# A minibinder against a bacterial DUF1272 protein

The target is a small, cysteine-rich bacterial protein containing a DUF1272 domain, and its sequence may represent only that domain. The site is made mostly of loops, with a pair of phenylalanines beside an arginine. The binder is a 93-residue miniprotein. All structures here are computed, so every effect on binding is a prediction, not a measurement.

Target sequence: MKVLLRSKITCSECGHQKEEEMPTNACQFFYYCESCGMLLRPKAGDCCVFCSYGSVPCPPVQQGSCAC

Starting binder: GSLMSVHEFGELAFEAVEKFADVLNLLIIKRSEDTITIRATARKGDRLMIFTFEGVLDKNGRVEMDPKATRRAFEKYNEDKELAKKVRRALGI

The two are predicted to dock like this:
């Protein structure tokens, strides 16, 4: 079982995309879009910003454990 | 203290720090079955600061902030003691 650590995150406001390396043992709660400055938060029901806006869920979710 | 969701704990930490510094990142870290840490990275001017909030996680996934552990973490990890005091006082700890 291999945990994926990179995710392409898409800004919900402006559509800017960037590939990011995700924290391995943490859920990231905020993400600033480098293009428009929008502060992204997880959608209701999602664990972290990568689960809401990324191409790959965050590592805790991939591993079947999430504090959120 | 009051019980809250993990995300509510994250928002509490964000709101306390943003009054005094620009929050750059906020991480939620499950340290054990019953402990959770919020780590907020913030900037004031050209200085970076890390504010660590400690919480007790119950079996239902709800959190109560640990004021003593949070106070200790603030004192241990922040070189700007006056700013750390301001954030601590905004939390009532």

At the start, the binder's first strand pairs with the target backbone, Leu26 with target Phe29 and Ile28 with target Cys27. Its first helix lies alongside, with Val6 against target Ala67 and Cys68, Glu11 in a salt bridge with target Arg41, and Phe14 against target Phe30 and Leu39. Each variant is made from the running best and compared with it.

## The first strand

N25Q, placed in the starting design, favorably shifts predicted binding. Binder Asn25 only grazes target Gln28 and Phe30, and the longer Gln25 grazes just Gln28, so the contacts do not explain the gain. N25Q is carried forward.

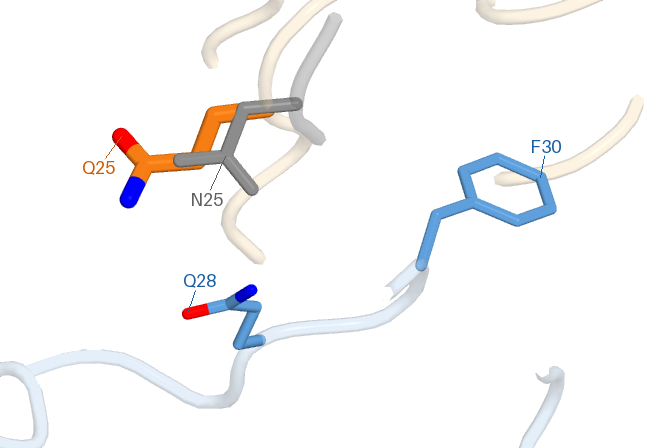
N25Q near target Gln28 and Phe30, with the old side chain gray, the new one orange and target residues blue. Throughout, dashed lines are the polar contacts of just the one model drawn; a bond that most other predictions lack is treated as absent in the text.

Predicted affinity after K30R is about unchanged. Binder Lys30 rests against target Ala67. Arginine keeps that contact and the positive charge, and adds a hydrogen bond to the backbone of target Cys66. The bond brings no clear benefit, and Lys30 stays.

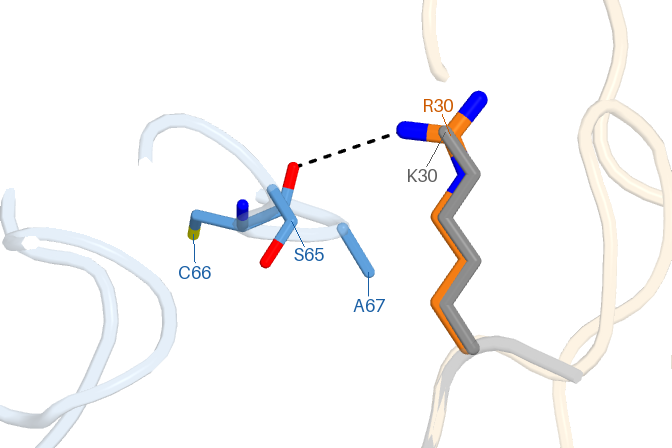
K30R beside target Ser65, Cys66 and Ala67.

## The helix and the neighboring strands

The next change is E11K, and the computed verdict is strongly destabilizing for binding. Binder Glu11 lies against target Phe29 and Phe30 while pairing with Arg41. With lysine, the binder has no reliable placement on the target. The likely cause is that a salt bridge gives way to two positive charges facing each other. Glu11 is retained.

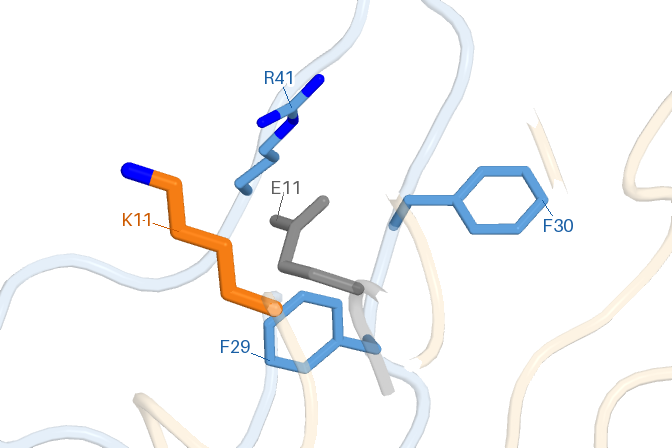
E11K with target Phe29, Phe30 and Arg41.

Predicted binding by the H7N/V23L variant surpasses that of the running best. In the helix, His7 touches target Phe29 and Pro42 and hydrogen-bonds to the Cys47 backbone, whereas the smaller Asn7 bonds to the Asp46 backbone. In the first strand, Val23 only brushes target Tyr32, while the longer Leu23 settles against Phe30. Binder Val6 also gains contact with target Cys47, and binder Phe14 with target Arg41. An amide suits exposed loop backbone and leucine suits an aromatic surface, so either replacement could be responsible. Both are kept.

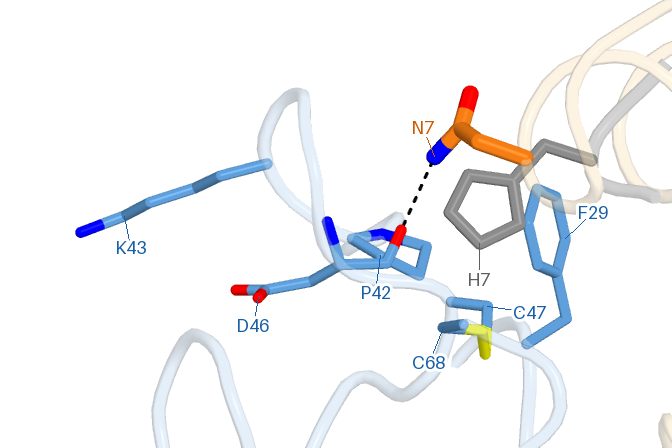
H7N among target Phe29, Pro42, Lys43, Asp46, Cys47 and Cys68.

With E15R/L27M, predicted binding goes down sharply. Helix residue Glu15 has no steady target contact at this stage, and strand residue Leu27 lies against target Ala26 and Gln28. The variant yields no dependable complex. Arginine may bring unwelcome positive charge near target Arg41, or flexible methionine may fit less well than leucine. Neither is kept.

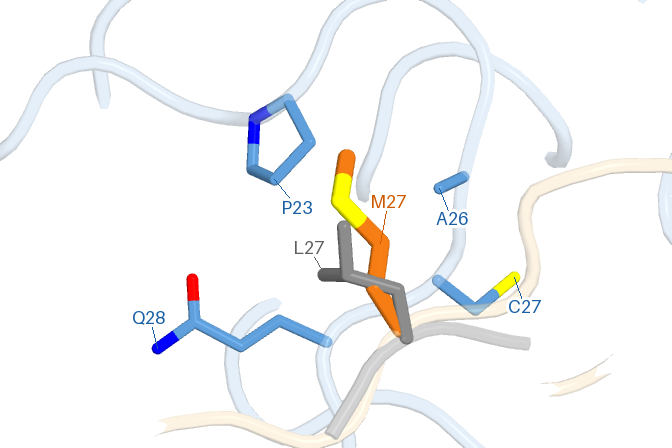
L27M, laid onto the earlier design's pose, near target Pro23, Ala26, Cys27 and Gln28.

After F14Q/L23F, the binder is predicted to hold the target far more loosely than the running best does. Binder Phe14 covers target Phe30, Leu39 and Arg41, and Leu23 also meets Phe30. No trustworthy bound arrangement remains. Glutamine removes a broad nonpolar face, while a ring at position 23 may crowd the same patch. The effects cannot be separated, and the pair is dropped.

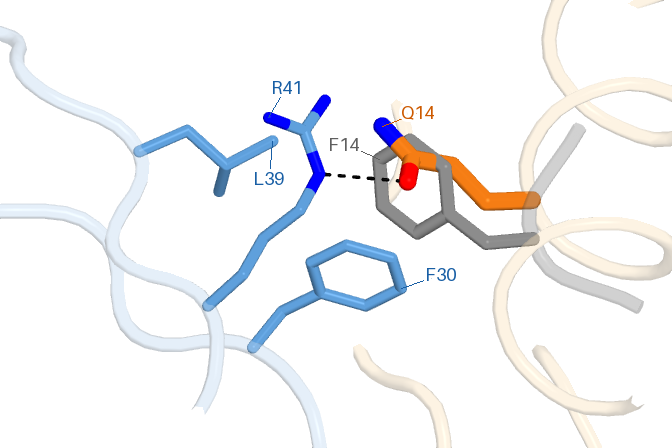
F14Q facing target Phe30, Leu39 and Arg41.

E11H/I36L, placed in the running best, shifts predicted binding favorably. Binder His11 touches target Phe29 and Arg41 as glutamate did, with a hydrogen bond to Arg41 replacing the salt bridge. Position 36, in the second strand, only skims target Ala67 with either side chain. Binder Asn7 gains hydrogen bonds to the backbone of target Pro42 and Lys43. Histidine offers a flat ring and a polar nitrogen, which plausibly suits an aromatic and arginine pair, though its share of the gain is not isolated. Both replacements are carried forward.

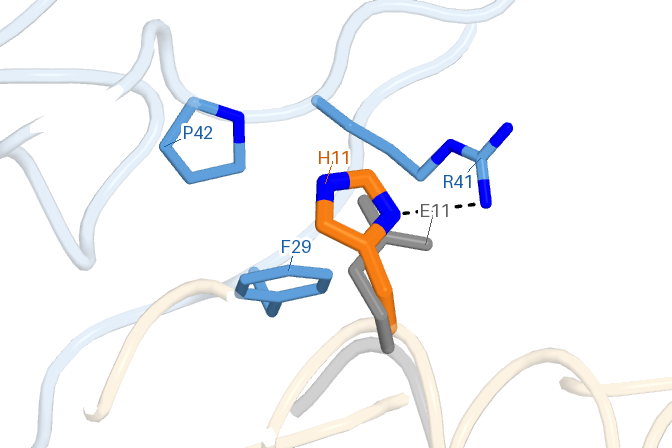
E11H beside target Phe29, Arg41 and Pro42.

Predicted affinity after G10A/I28Y is greatly reduced. Helix residue Gly10 lies just within reach of target Phe29, and strand residue Ile28 presses on that ring while pairing with target Cys27. The variant cannot be placed with confidence. Both replacements add bulk near Phe29, where there may be little room, and both are set aside.

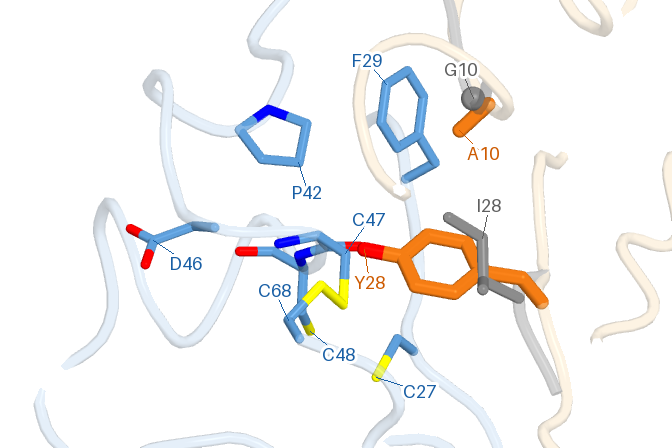
G10A/I28Y, laid onto the earlier design's pose, with target Cys27, Phe29, Pro42 and Asp46 to Cys48.

## Around target Ala26 and Phe29

For L27R/I29M, the computed verdict is strongly destabilizing. Binder Arg27 keeps the contact with target Ala26 but trades Gln28 for Pro23. Met29 meets Ala26 as Ile29 did. These modest changes do not explain so large a loss, although isoleucine generally favors a strand more than methionine does. The running best stands.

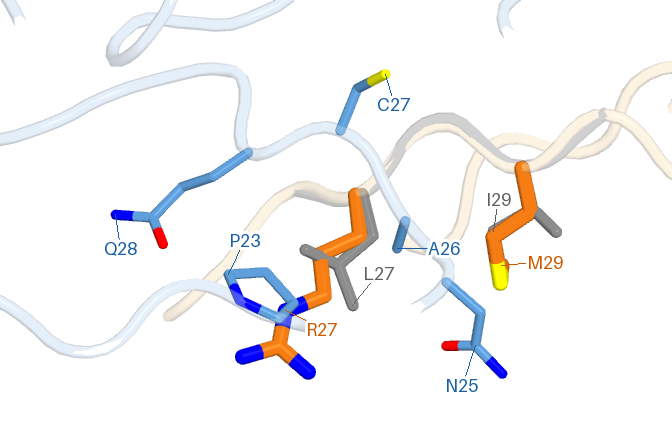
L27R/I29M along target Pro23 and Asn25 to Gln28.

Predicted binding by the L26W variant trails far behind that of the running best. Binder Leu26 pairs with the backbone of target Phe29 and nestles against both Phe29 and Phe30. Tryptophan leaves no well-defined complex, probably because its large, rigid ring cannot fit there while the backbones stay paired. Leu26 remains.

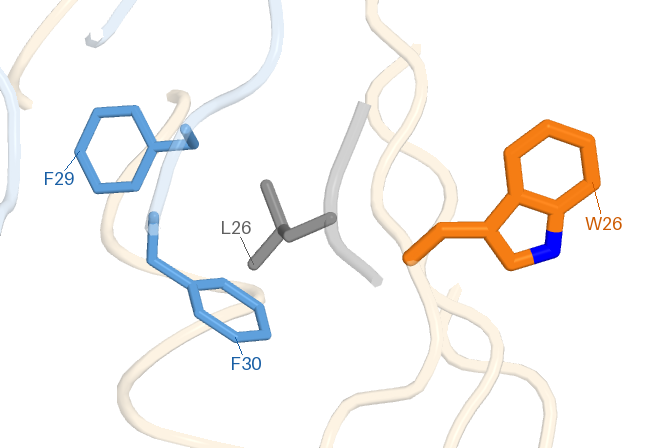
L26W, laid onto the earlier design's pose, against target Phe29 and Phe30.

With H11F, predicted binding goes down. Binder Phe11 still lies against target Phe29 and Arg41, but it cannot make histidine's hydrogen bond to Arg41. Together with the glutamate and lysine results, this suggests that position 11 benefits from a hydrogen-bond acceptor, and that a ring alone does less. His11 stays.

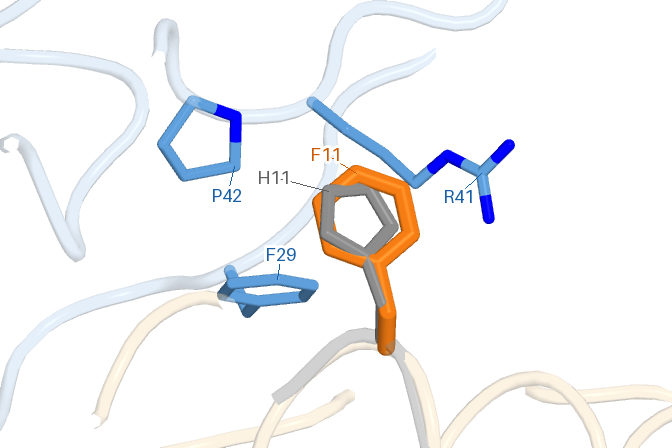
H11F next to target Phe29, Arg41 and Pro42.

## The rim and the phenylalanine patch

After V6A/Q25R, the binder is expected to hold on about as tightly as the running best does. Helix residue Val6 sits against target Cys47, Ala67 and Cys68, which the shorter alanine only brushes. Binder Lys30 also loses target Ala67. In the strand, Arg25 hydrogen-bonds to target Gln28, where Gln25 merely grazed Phe30. A gain may offset a loss, or both may be minor. The pair is not adopted.

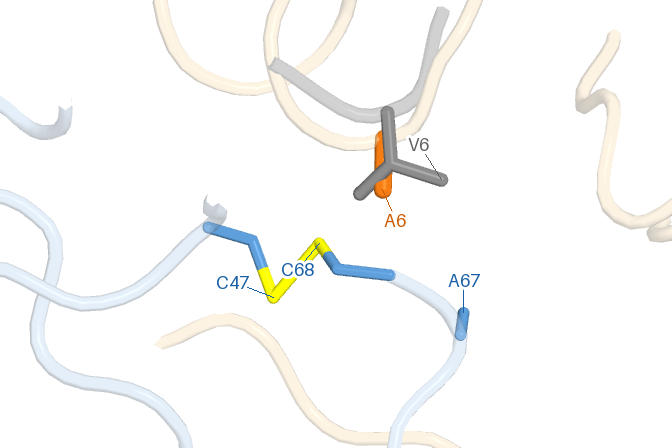
V6A by target Cys47, Ala67 and Cys68.

V6E/E15Q, placed in the running best, shifts predicted binding very unfavorably. Binder Val6 occupies its nonpolar patch, and Glu15 by now forms a salt bridge with target Arg41. The variant finds no convincing position on the target. Glu6 would put a charge against cysteines and alanine, while Gln15 gives up the charge pairing. Either could be costly, and neither is kept.

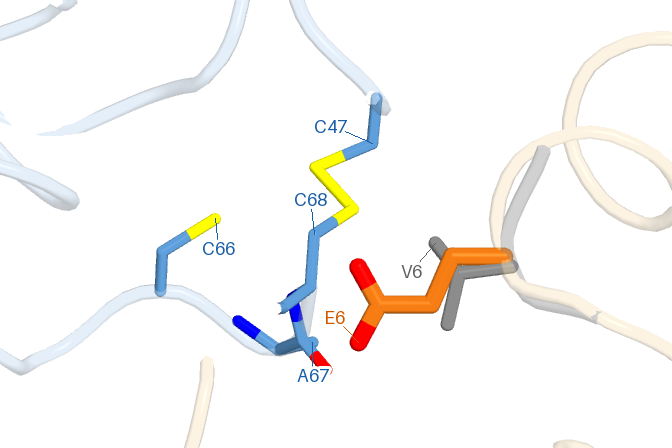
V6E, laid onto the earlier design's pose, near target Cys47, Cys66, Ala67 and Cys68.

Predicted affinity after L26I/L36D is much reduced. Binder Leu26 lies against the target's phenylalanine pair, whereas Leu36 scarcely reaches target Ala67. The variant's placement is uncertain. Isoleucine branches closer to the backbone and may fit the rings poorly, while aspartate is a poor strand former and may unsettle the binder's own fold. Both leucines stay.

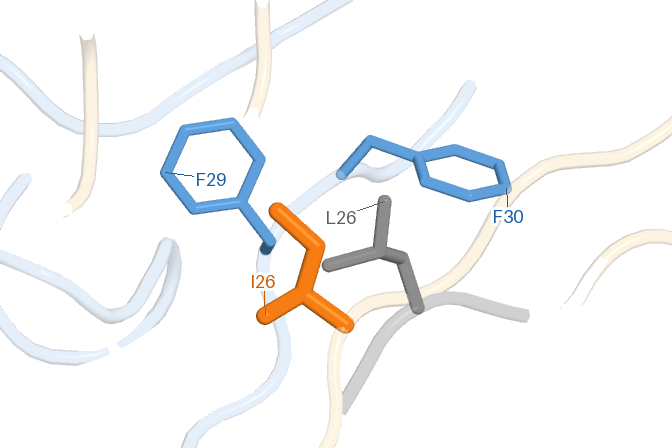
L26I, laid onto the earlier design's pose, with target Phe29 and Phe30.

For L26Y, the computed verdict is strongly destabilizing for binding. Leucine's backbone pairing and its contacts with target Phe29 and Phe30 give way to an unresolved complex. As with tryptophan, an aromatic side chain seems too bulky for this binder position, and it is not kept.

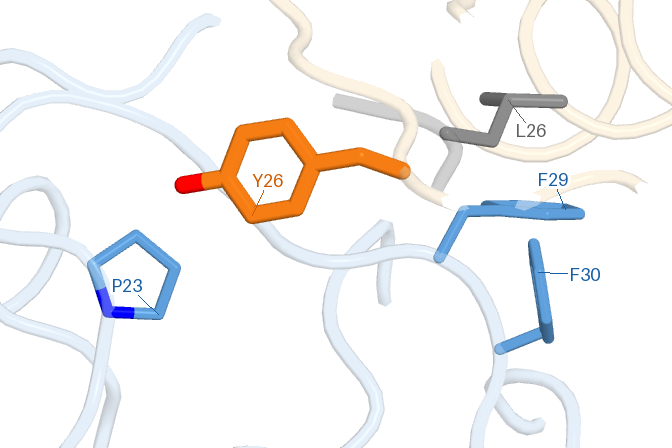
L26Y, laid onto the earlier design's pose, near target Pro23, Phe29 and Phe30.

Predicted binding by the L23V/L24V variant falls well short of the running best. In the binder's first strand, position 23 still meets target Phe30 and position 24 still skims it. The contacts leave the loss unexplained, though shorter side chains may cover the ring less fully or support the fold less well. The leucines are retained.

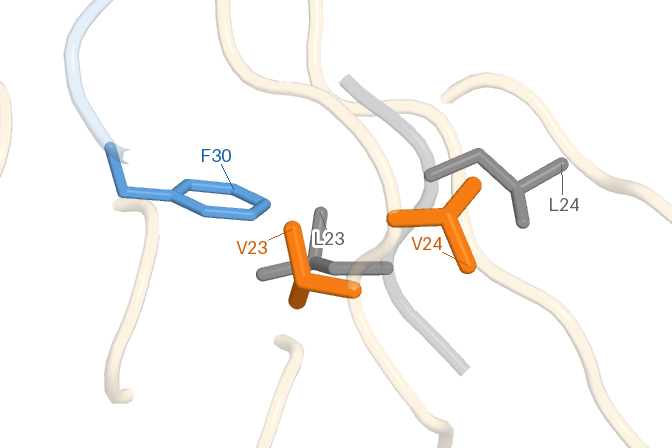
L23V/L24V beside target Phe30.

With L26V/L36F, predicted binding drops steeply. Binder Val26 preserves the backbone pairing and still touches target Phe29 and Phe30. Phe36 makes firmer contact with target Ala67 than leucine did, while Leu57, in the binder's third strand, loses it. Valine may underfill its place, or the new ring may displace its neighbors. Neither is carried forward.

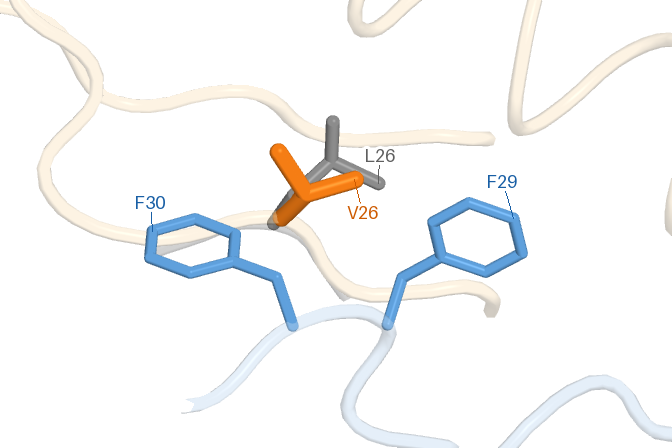
L26V against target Phe29 and Phe30.

After N7E/G10L, the binder is predicted to hold on much more loosely than the running best does. Binder Asn7 hydrogen-bonds to the backbone of target Pro42, Lys43 and Asp46, and Gly10 sits close to target Phe29. No credible bound structure emerges. Glutamate cannot donate hydrogen bonds as the amide does and brings negative charge near Asp46, while leucine may collide with Phe29. Both are discarded.

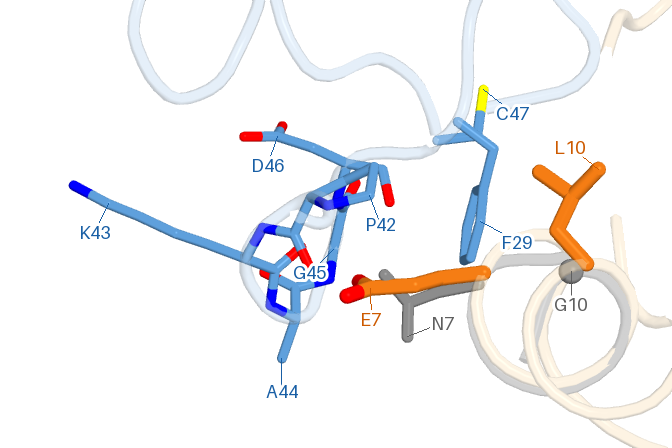
N7E/G10L, laid onto the earlier design's pose, with target Phe29 and the loop from Pro42 to Cys47.

## What the target wants from a binder

The best design overall carries H7N/E11H/V23L/N25Q/I36L. Its predicted binding is far better than that of the start, and its interface is modeled with confidence.

Final binder: GSLMSVNEFGHLAFEAVEKFADLLQLLIIKRSEDTLTIRATARKGDRLMIFTFEGVLDKNGRVEMDPKATRRAFEKYNEDKELAKKVRRALGI

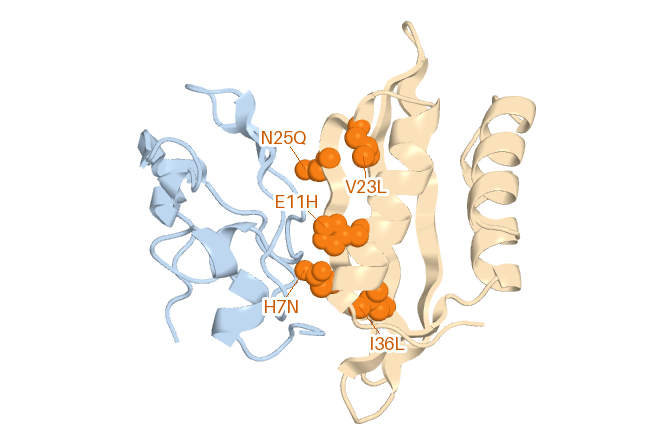
The final complex, with the target pale blue, the binder pale orange and side chains that differ from the start as orange spheres.

The predictions favor a binder strand that pairs with target Cys27 and Phe29 through Ile28 and Leu26, with closely fitted nonpolar side chains around target Phe29 and Phe30. The evidence is clearest for binder Leu26, where aromatic replacements fare badly on their own. Support for binder Gly10, Phe14, Leu23, Leu27, Ile28 and Ile29 comes from paired changes and is less direct.

Facing target Arg41, the models favor a hydrogen-bond acceptor at binder position 11, histidine in the best design, with Glu15 supplying a negative charge. Binder Asn7 provides a compact amide for the backbone of the target's Pro42 to Asp46 loop. At the rim, small nonpolar side chains appear to suit position 6, position 30 takes lysine or arginine, and glutamine is preferred over asparagine at position 25.

The predictions argue against positive charge opposite target Arg41 and extra bulk around target Phe29, and more tentatively against charge on the patch formed by target Cys47, Ala67 and Cys68.